Mutating a minibinder against a sigma-70 domain protein

The target is an RNA polymerase sigma-70 domain-containing protein from a Candidatus Dormibacteraeota bacterium.

Target sequence: MMSEPGPPGRGPRRQRPEAEARRTLLGRVAAGDQQARDTLVDAYLDVVLKVAQERTDAPLTVGDRFQEGAIGLLTAIDEYARREPGEGDEDFEAFATERIRAEVARAQAEDDDATEEARSMVRAAELFEAAEQSFRREHGRSGTHEELAGALGWTVQRTAEVADIVAGARQQHDEELLAYLDPEDVDPAELRRLLEERGEG

Starting binder sequence: MRRRLSAKQLKRLLRASYLRSFRRFPFGGKNSPRYRQFSEASRFVLRFLRDNPGDFDDLDEFLRYLAGPRRR

All structures and binding outcomes described here are computed predictions, not measurements.

Step 1 makes the binder mutations Ser42→Asp, Val45→Ile and Arg64→Ala. In helix 2, Ser42 hydrogen-bonds to target Gln67 and Val45 rests against target Phe66 and Gln67. In helix 3, Arg64 touches target Gln53 and Val62. The variant is predicted to bind far less tightly than the starting design, which remains the running best. Asp42 keeps the hydrogen bond, but Ile45 loses Gln67 and Ala64 makes no lasting contact. Lost packing may be responsible, as may a new negative charge facing the target helix that carries Asp64 and Glu68.

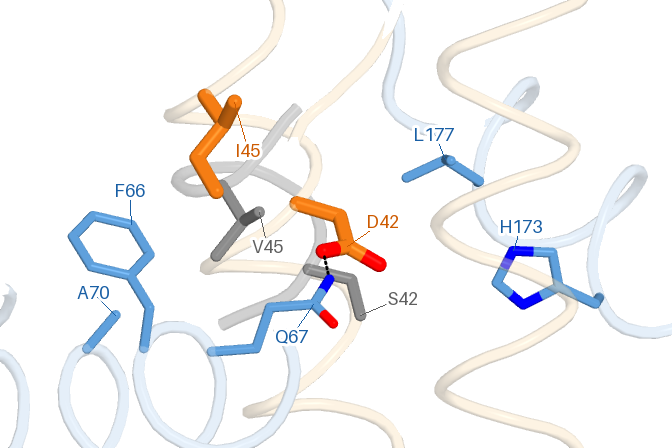
Ser42→Asp and Val45→Ile near target Phe66 and Gln67, with old side chains in gray, new ones in orange and target residues in blue. Each close-up shows one of several predicted models, with close polar atoms joined by dashes; some don't hold up in repeat predictions, and the text doesn't count them.

Step 2 tries Leu5→Phe, Glu40→Asp and Leu46→Glu. Leu5, in the opening loop, shares a backbone hydrogen bond with target Asp185. In helix 2, Glu40 forms a salt bridge with target Arg37, and Leu46 lies against target Leu177 and Leu181. Incorporating these mutations is predicted to reduce affinity sharply. The binder cannot be placed reliably, so its new contacts are unknown. One plausible cost is putting a charged glutamate against hydrophobic leucines.

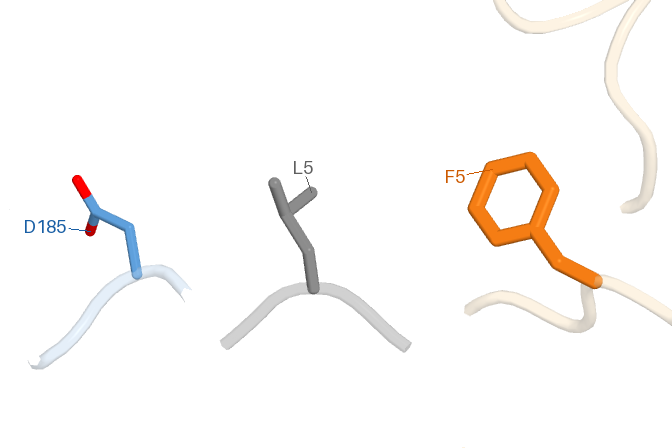
Leu5→Phe beside target Asp185, with the variant laid onto the earlier design's pose.

Step 3 introduces Pro26→Ile, Ser39→Lys and Phe48→Trp. The loop residue Pro26 touches target Ala118 and Val122. In helix 2, Ser39 grazes target Glu176, and Phe48 meets target Leu45, Leu49 and Phe66. These mutations are expected to lower affinity greatly. The binder shifts: Ile26 meets target Met121, Val122 and Ile165, Lys39 pairs with Glu176, and Trp48 loses Leu49. A bulkier ring or a loop freed of proline's rigidity may disturb the fit more than the new salt bridge helps.

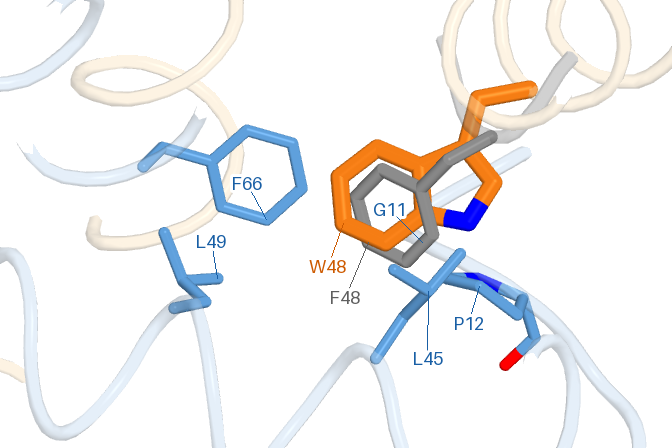
Phe48→Trp with target Leu45, Leu49 and Phe66.

Step 4 combines Arg20→Asn and Phe44→Met. Arg20, in helix 1, hydrogen-bonds to target Gln67, while Phe44, in helix 2, covers target Asp38, Val41 and Leu74. The modelled complex is far weaker than that of the running best. In a shifted pose, Asn20 still bonds to Gln67, but Met44 reaches only Val41. Losing Asp38 and Leu74 is a likely cost, though the mutations' effects cannot be separated.

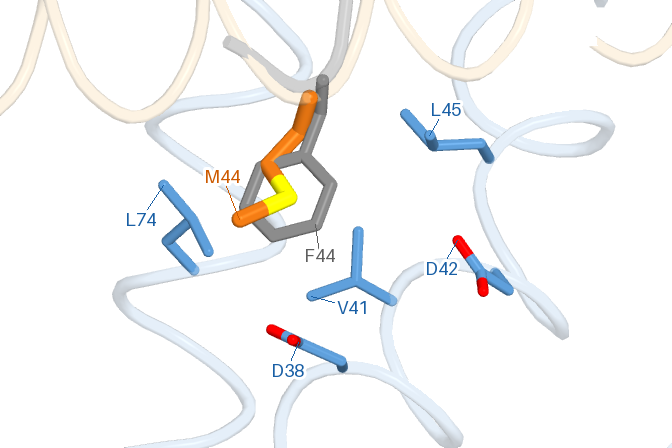
Phe44→Met with target Asp38, Val41 and Leu74.

Step 5 makes Lys11→Leu in helix 1 and Gln37→Leu in helix 2, where the old residues touch target Leu194 and Ile71, respectively. Incorporating both is predicted to leave affinity about the same, so the running best stays. Each leucine keeps its predecessor's partner, which suggests that these contacts depend on the side chain's carbon atoms more than its polar tip.

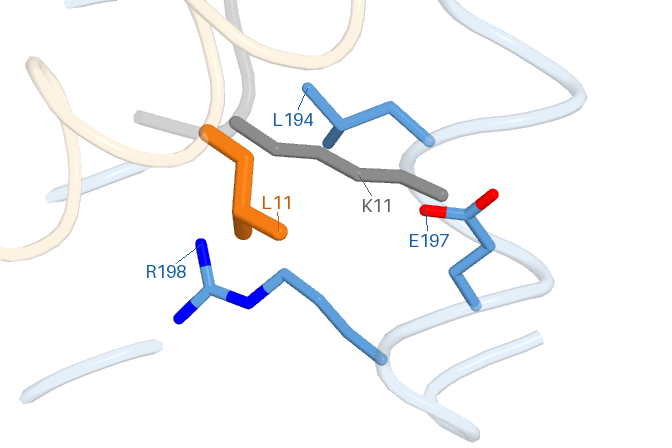
Lys11→Leu with target Leu194, Glu197 and Arg198.

Step 6 tries Tyr18→Lys, Arg20→Lys and Ala67→Val. Tyr18, in helix 1, nestles among target Glu129, Val166, Ala169, Arg170 and His173. Arg20 bonds to target Gln67, and Ala67, in helix 3, touches target Leu49 and Gln53. These changes are expected to lower affinity greatly. The binder moves, leaving Lys18 against target Arg170 and Asp174, Lys20 paired with target Asp64, and Val67 without a steady partner. A slender lysine probably cannot fill the space the ring occupies.

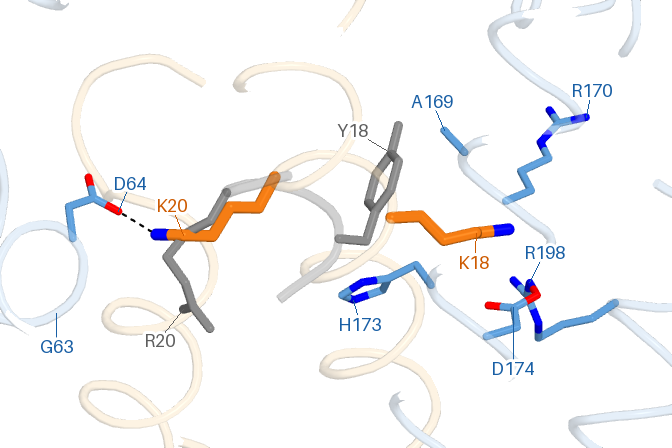
Tyr18→Lys and Arg20→Lys with target Asp64, Arg170, His173 and Asp174.

Step 7 changes helix 1 with Ala7→Tyr, Arg15→Thr and Tyr18→Leu. Ala7 touches target Glu190, Arg15 forms a salt bridge with target Glu129, and Tyr18 spans from that glutamate to target His173. The variant is predicted to bind far less tightly than the running best. The pose changes, and Tyr7 finds target Leu177 and Leu194, but Thr15 only brushes His173, and Leu18 keeps just target Ala169 and His173. Neither position 15 nor 18 now holds Glu129, which may loosen the helix.

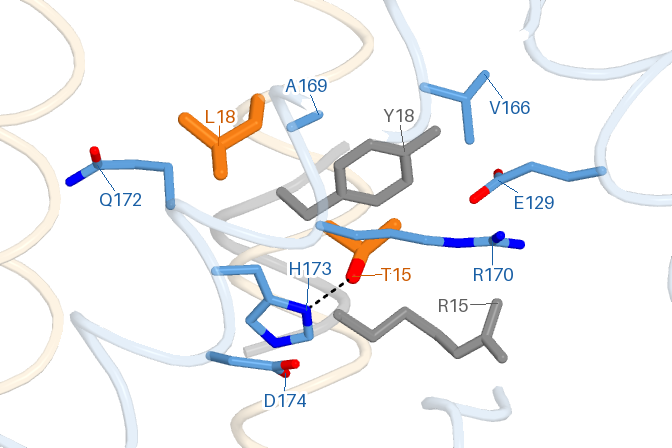
Tyr18→Leu and Arg15→Thr with target Glu129, Ala169 and His173.

Step 8 pairs Tyr18→Asp with Arg47→Lys. Tyr18 fills the site around target Ala169 and His173, and Arg47, in helix 2, forms salt bridges with target Asp38 and Asp42. Incorporating the pair is predicted to reduce affinity. With the binder repositioned, Asp18 pairs with target Arg198 but sits near the like charge of target Asp174. Lys47 keeps the Asp42 bridge, loses Asp38 and touches target Tyr180. The missing ring is again a likely cause.

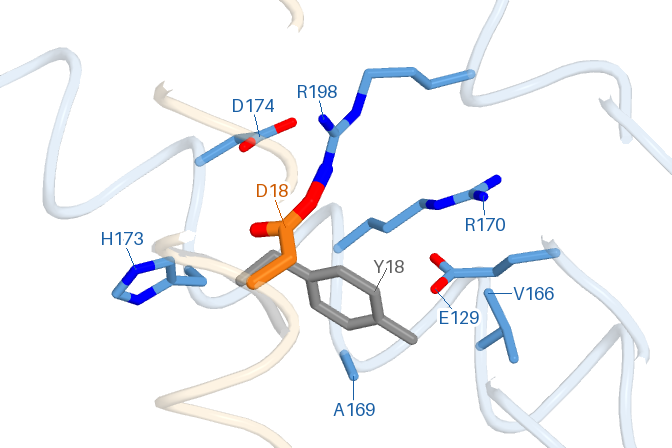
Tyr18→Asp with target Arg170, Asp174 and Arg198.

Step 9 changes helix 2 with Gln37→Glu and Phe44→Lys. Gln37 touches target Ile71, and Phe44 covers target Asp38, Val41 and Leu74. These mutations are expected to raise affinity, and both carry forward into the new running best. Glu37 forms a salt bridge with target Arg106, and Lys44 forms one with Asp38 while still lying against Leu74. These pairings may outweigh the like charges nearby, target Glu103 and Arg37 respectively. The whole binder also shifts, so neither mutation can take sole credit.

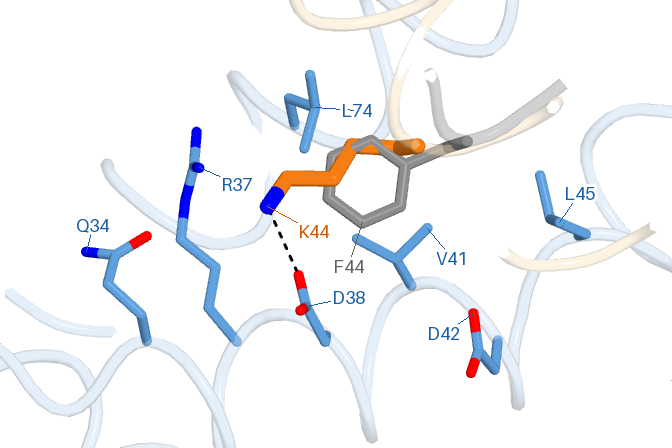
Phe44→Lys with target Arg37, Asp38 and Leu74.

Step 10 tries Arg4→Lys and Phe62→Val. In the running best, the loop residue Arg4 hydrogen-bonds to the backbone of target Asp185, and Phe62, in helix 3, touches target Gly11 and Leu49. The modelled complex is far weaker than that of the running best. Neither new residue holds a steady contact, and binder Asp55 and Asp57 let go of target Arg13. Valine is probably too short to replace the ring, and lysine lacks arginine's broad hydrogen-bonding head.

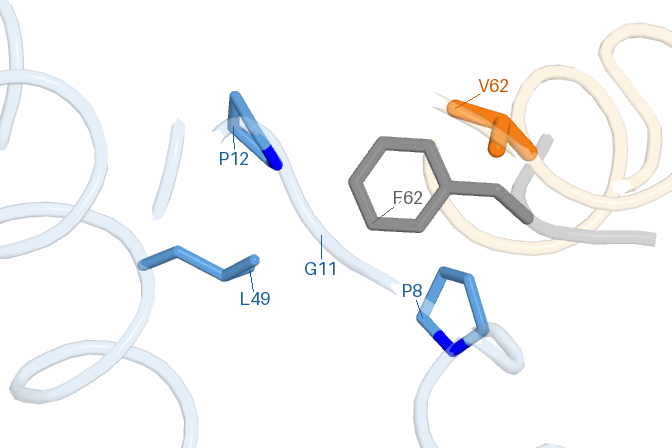
Phe62→Val with target Gly11, Pro12 and Leu49.

Step 11 introduces Arg4→Glu, Ala7→Gly and Arg43→Asp. Arg4 bonds to target Asp185, Ala7 grazes target Glu190 and Leu194, and Arg43, in helix 2, skims target Glu176 and Tyr180. Incorporating them is predicted to reduce affinity sharply. Asp43 gains a hydrogen bond to Tyr180, but Glu4 puts a negative charge beside Asp185, and Gly7 hardly reaches Glu190. Charge reversal probably suits this acidic surface poorly, and glycine may destabilize helix 1.

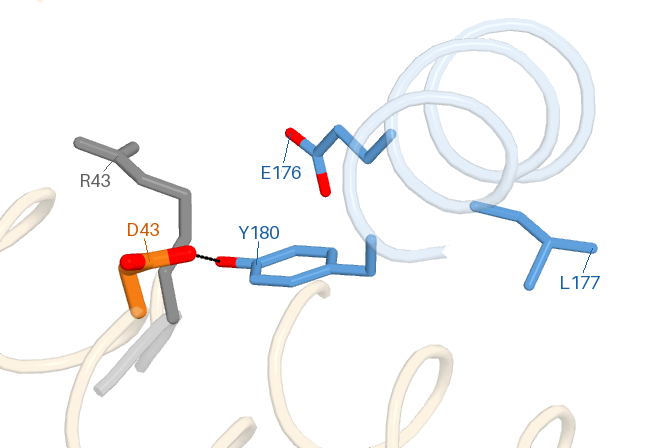
Arg43→Asp with target Glu176, Leu177 and Tyr180.

Step 12 combines Arg23→Phe and Leu66→Tyr. Arg23, in helix 1, pairs with target Glu126. Leu66, in helix 3, touches target Phe66 and shares a backbone hydrogen bond with target Gly63. These mutations are expected to lower affinity greatly. Phe23 settles on target Ala118 and Val122, while binder Phe27 and Pro26 lose those respective contacts. Tyr66 bonds to target Gln67 but gives up the backbone link. The rings may simply displace existing contacts while sacrificing a salt bridge.

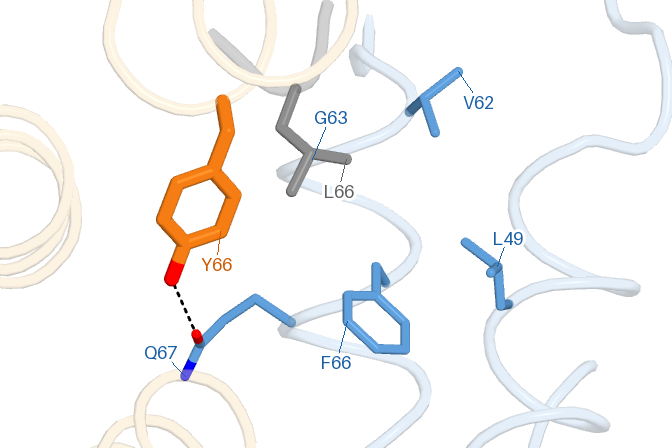
Leu66→Tyr with target Gly63, Phe66 and Gln67.

Step 13 makes Leu10→Tyr and Tyr18→Leu in helix 1. Leu10 touches target Leu194, while Tyr18 now hydrogen-bonds to target Glu129 and lies against target Ala169, Arg170 and His173. The variant is predicted to bind far less tightly than the running best. The binder shifts, taking Tyr10 to target Tyr180 and Leu18 to target Gln172 and His173. Every replacement of Tyr18 has come with a changed pose, suggesting that it anchors the helix, although it is never mutated alone.

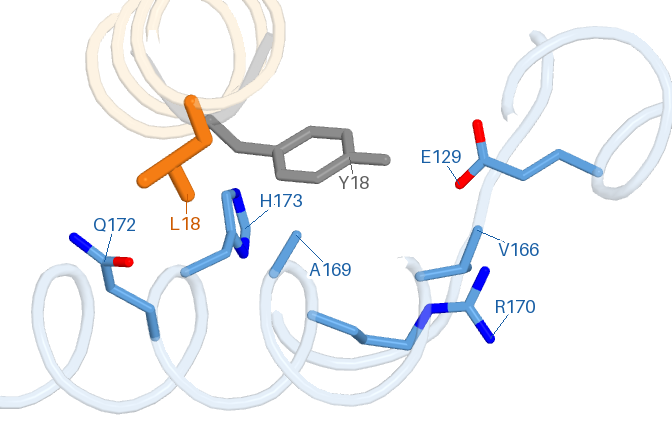
Tyr18→Leu with target Glu129, Gln172 and His173.

Step 14 tries Ser6→Thr, Lys44→Tyr and Pro53→Tyr. The loop residues Ser6 and Pro53 have no steady target partners, while Lys44 pairs with target Asp38 and touches target Leu74. Incorporating these mutations is predicted to boost affinity, and all three join the running best. In an adjusted pose, Tyr44 hydrogen-bonds to target Gln34 and Asp38 and covers target Val41 and Leu74. Tyr53 reaches target Pro8, and Thr6 brushes target Glu190. Tyrosine at 44 plausibly combines phenylalanine's packing with a polar link to Asp38, while avoiding repulsion from target Arg37, though the other mutations may contribute.

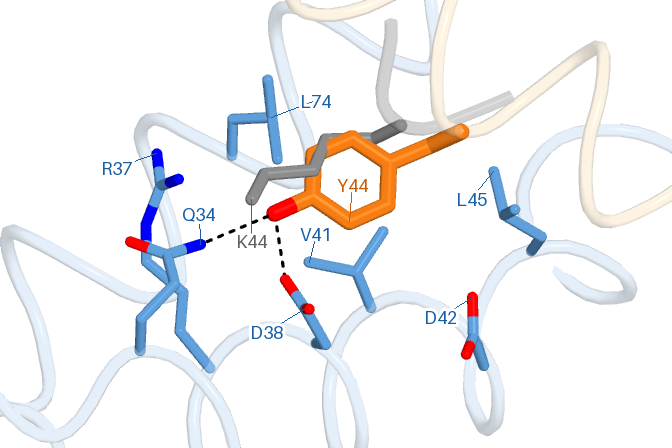
Lys44→Tyr with target Gln34, Asp38, Val41 and Leu74.

Step 15 introduces Arg4→Glu, Leu14→Ala and Tyr53→His. Arg4 now lies against target Asp185 and Asp187, Leu14 in helix 1 against target Asp174 and Leu177, and Tyr53 against target Pro8. These mutations are expected to lower affinity greatly, and none is kept. Glu4 faces the like charge of Asp185, Ala14 has only a backbone hydrogen bond to target His173, and His53 has no lasting contact. Repulsion and lost packing probably add up.

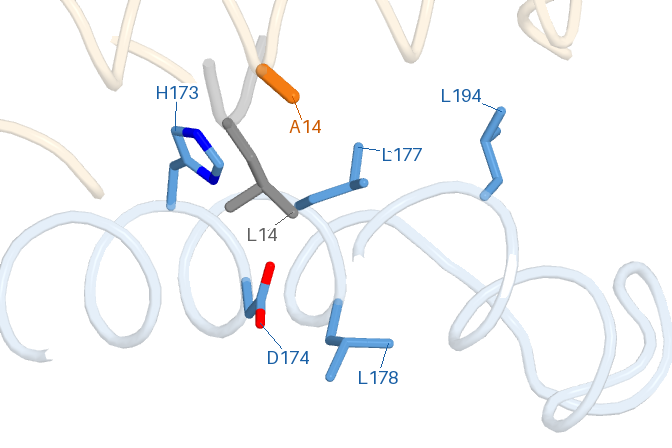
Leu14→Ala with target His173, Asp174 and Leu177.

The best design overall comes from step 14 and is predicted to bind far more tightly than the start. It carries Ser6→Thr, Gln37→Glu, Phe44→Tyr (by way of lysine) and Pro53→Tyr.

Final binder sequence: MRRRLTAKQLKRLLRASYLRSFRRFPFGGKNSPRYREFSEASRYVLRFLRDNYGDFDDLDEFLRYLAGPRRR

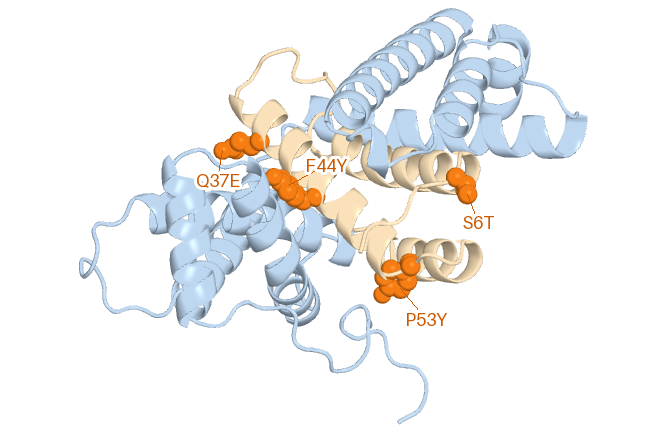
The whole final complex, with the target in pale blue, the binder in pale orange and side chains that differ from the start as orange spheres.

Because mutations always come in groups here, preferences at single positions are inferences. Along binder helix 1, the predictions favor tyrosine at 18, between target Glu129 and His173, leucines at 10 and 14 against target Leu194 and Leu177, and arginines at 15 and 23 for target Glu129 and Glu126. At binder position 44, they favor a side chain that reaches target Leu74 while offering a polar group to target Asp38, as lysine and tyrosine do. They also favor keeping binder Val45, Leu46, Phe48, Phe62 and Leu66 as hydrophobic residues of their present shape. Binder Glu37 and Tyr53 accompany predicted gains, while binder Phe22, Phe27 and Phe38 lie well within the modelled interface but are untested.

The predictions disfavor acidic residues at binder positions 4, 18, 42, 43 and 46, shortened packing residues at 14 and 62, and bulkier rings at 10, 48 and 66. Overall, they favor a binder that meets this largely acidic target with arginines and adds polar contacts without giving up its hydrophobic fit.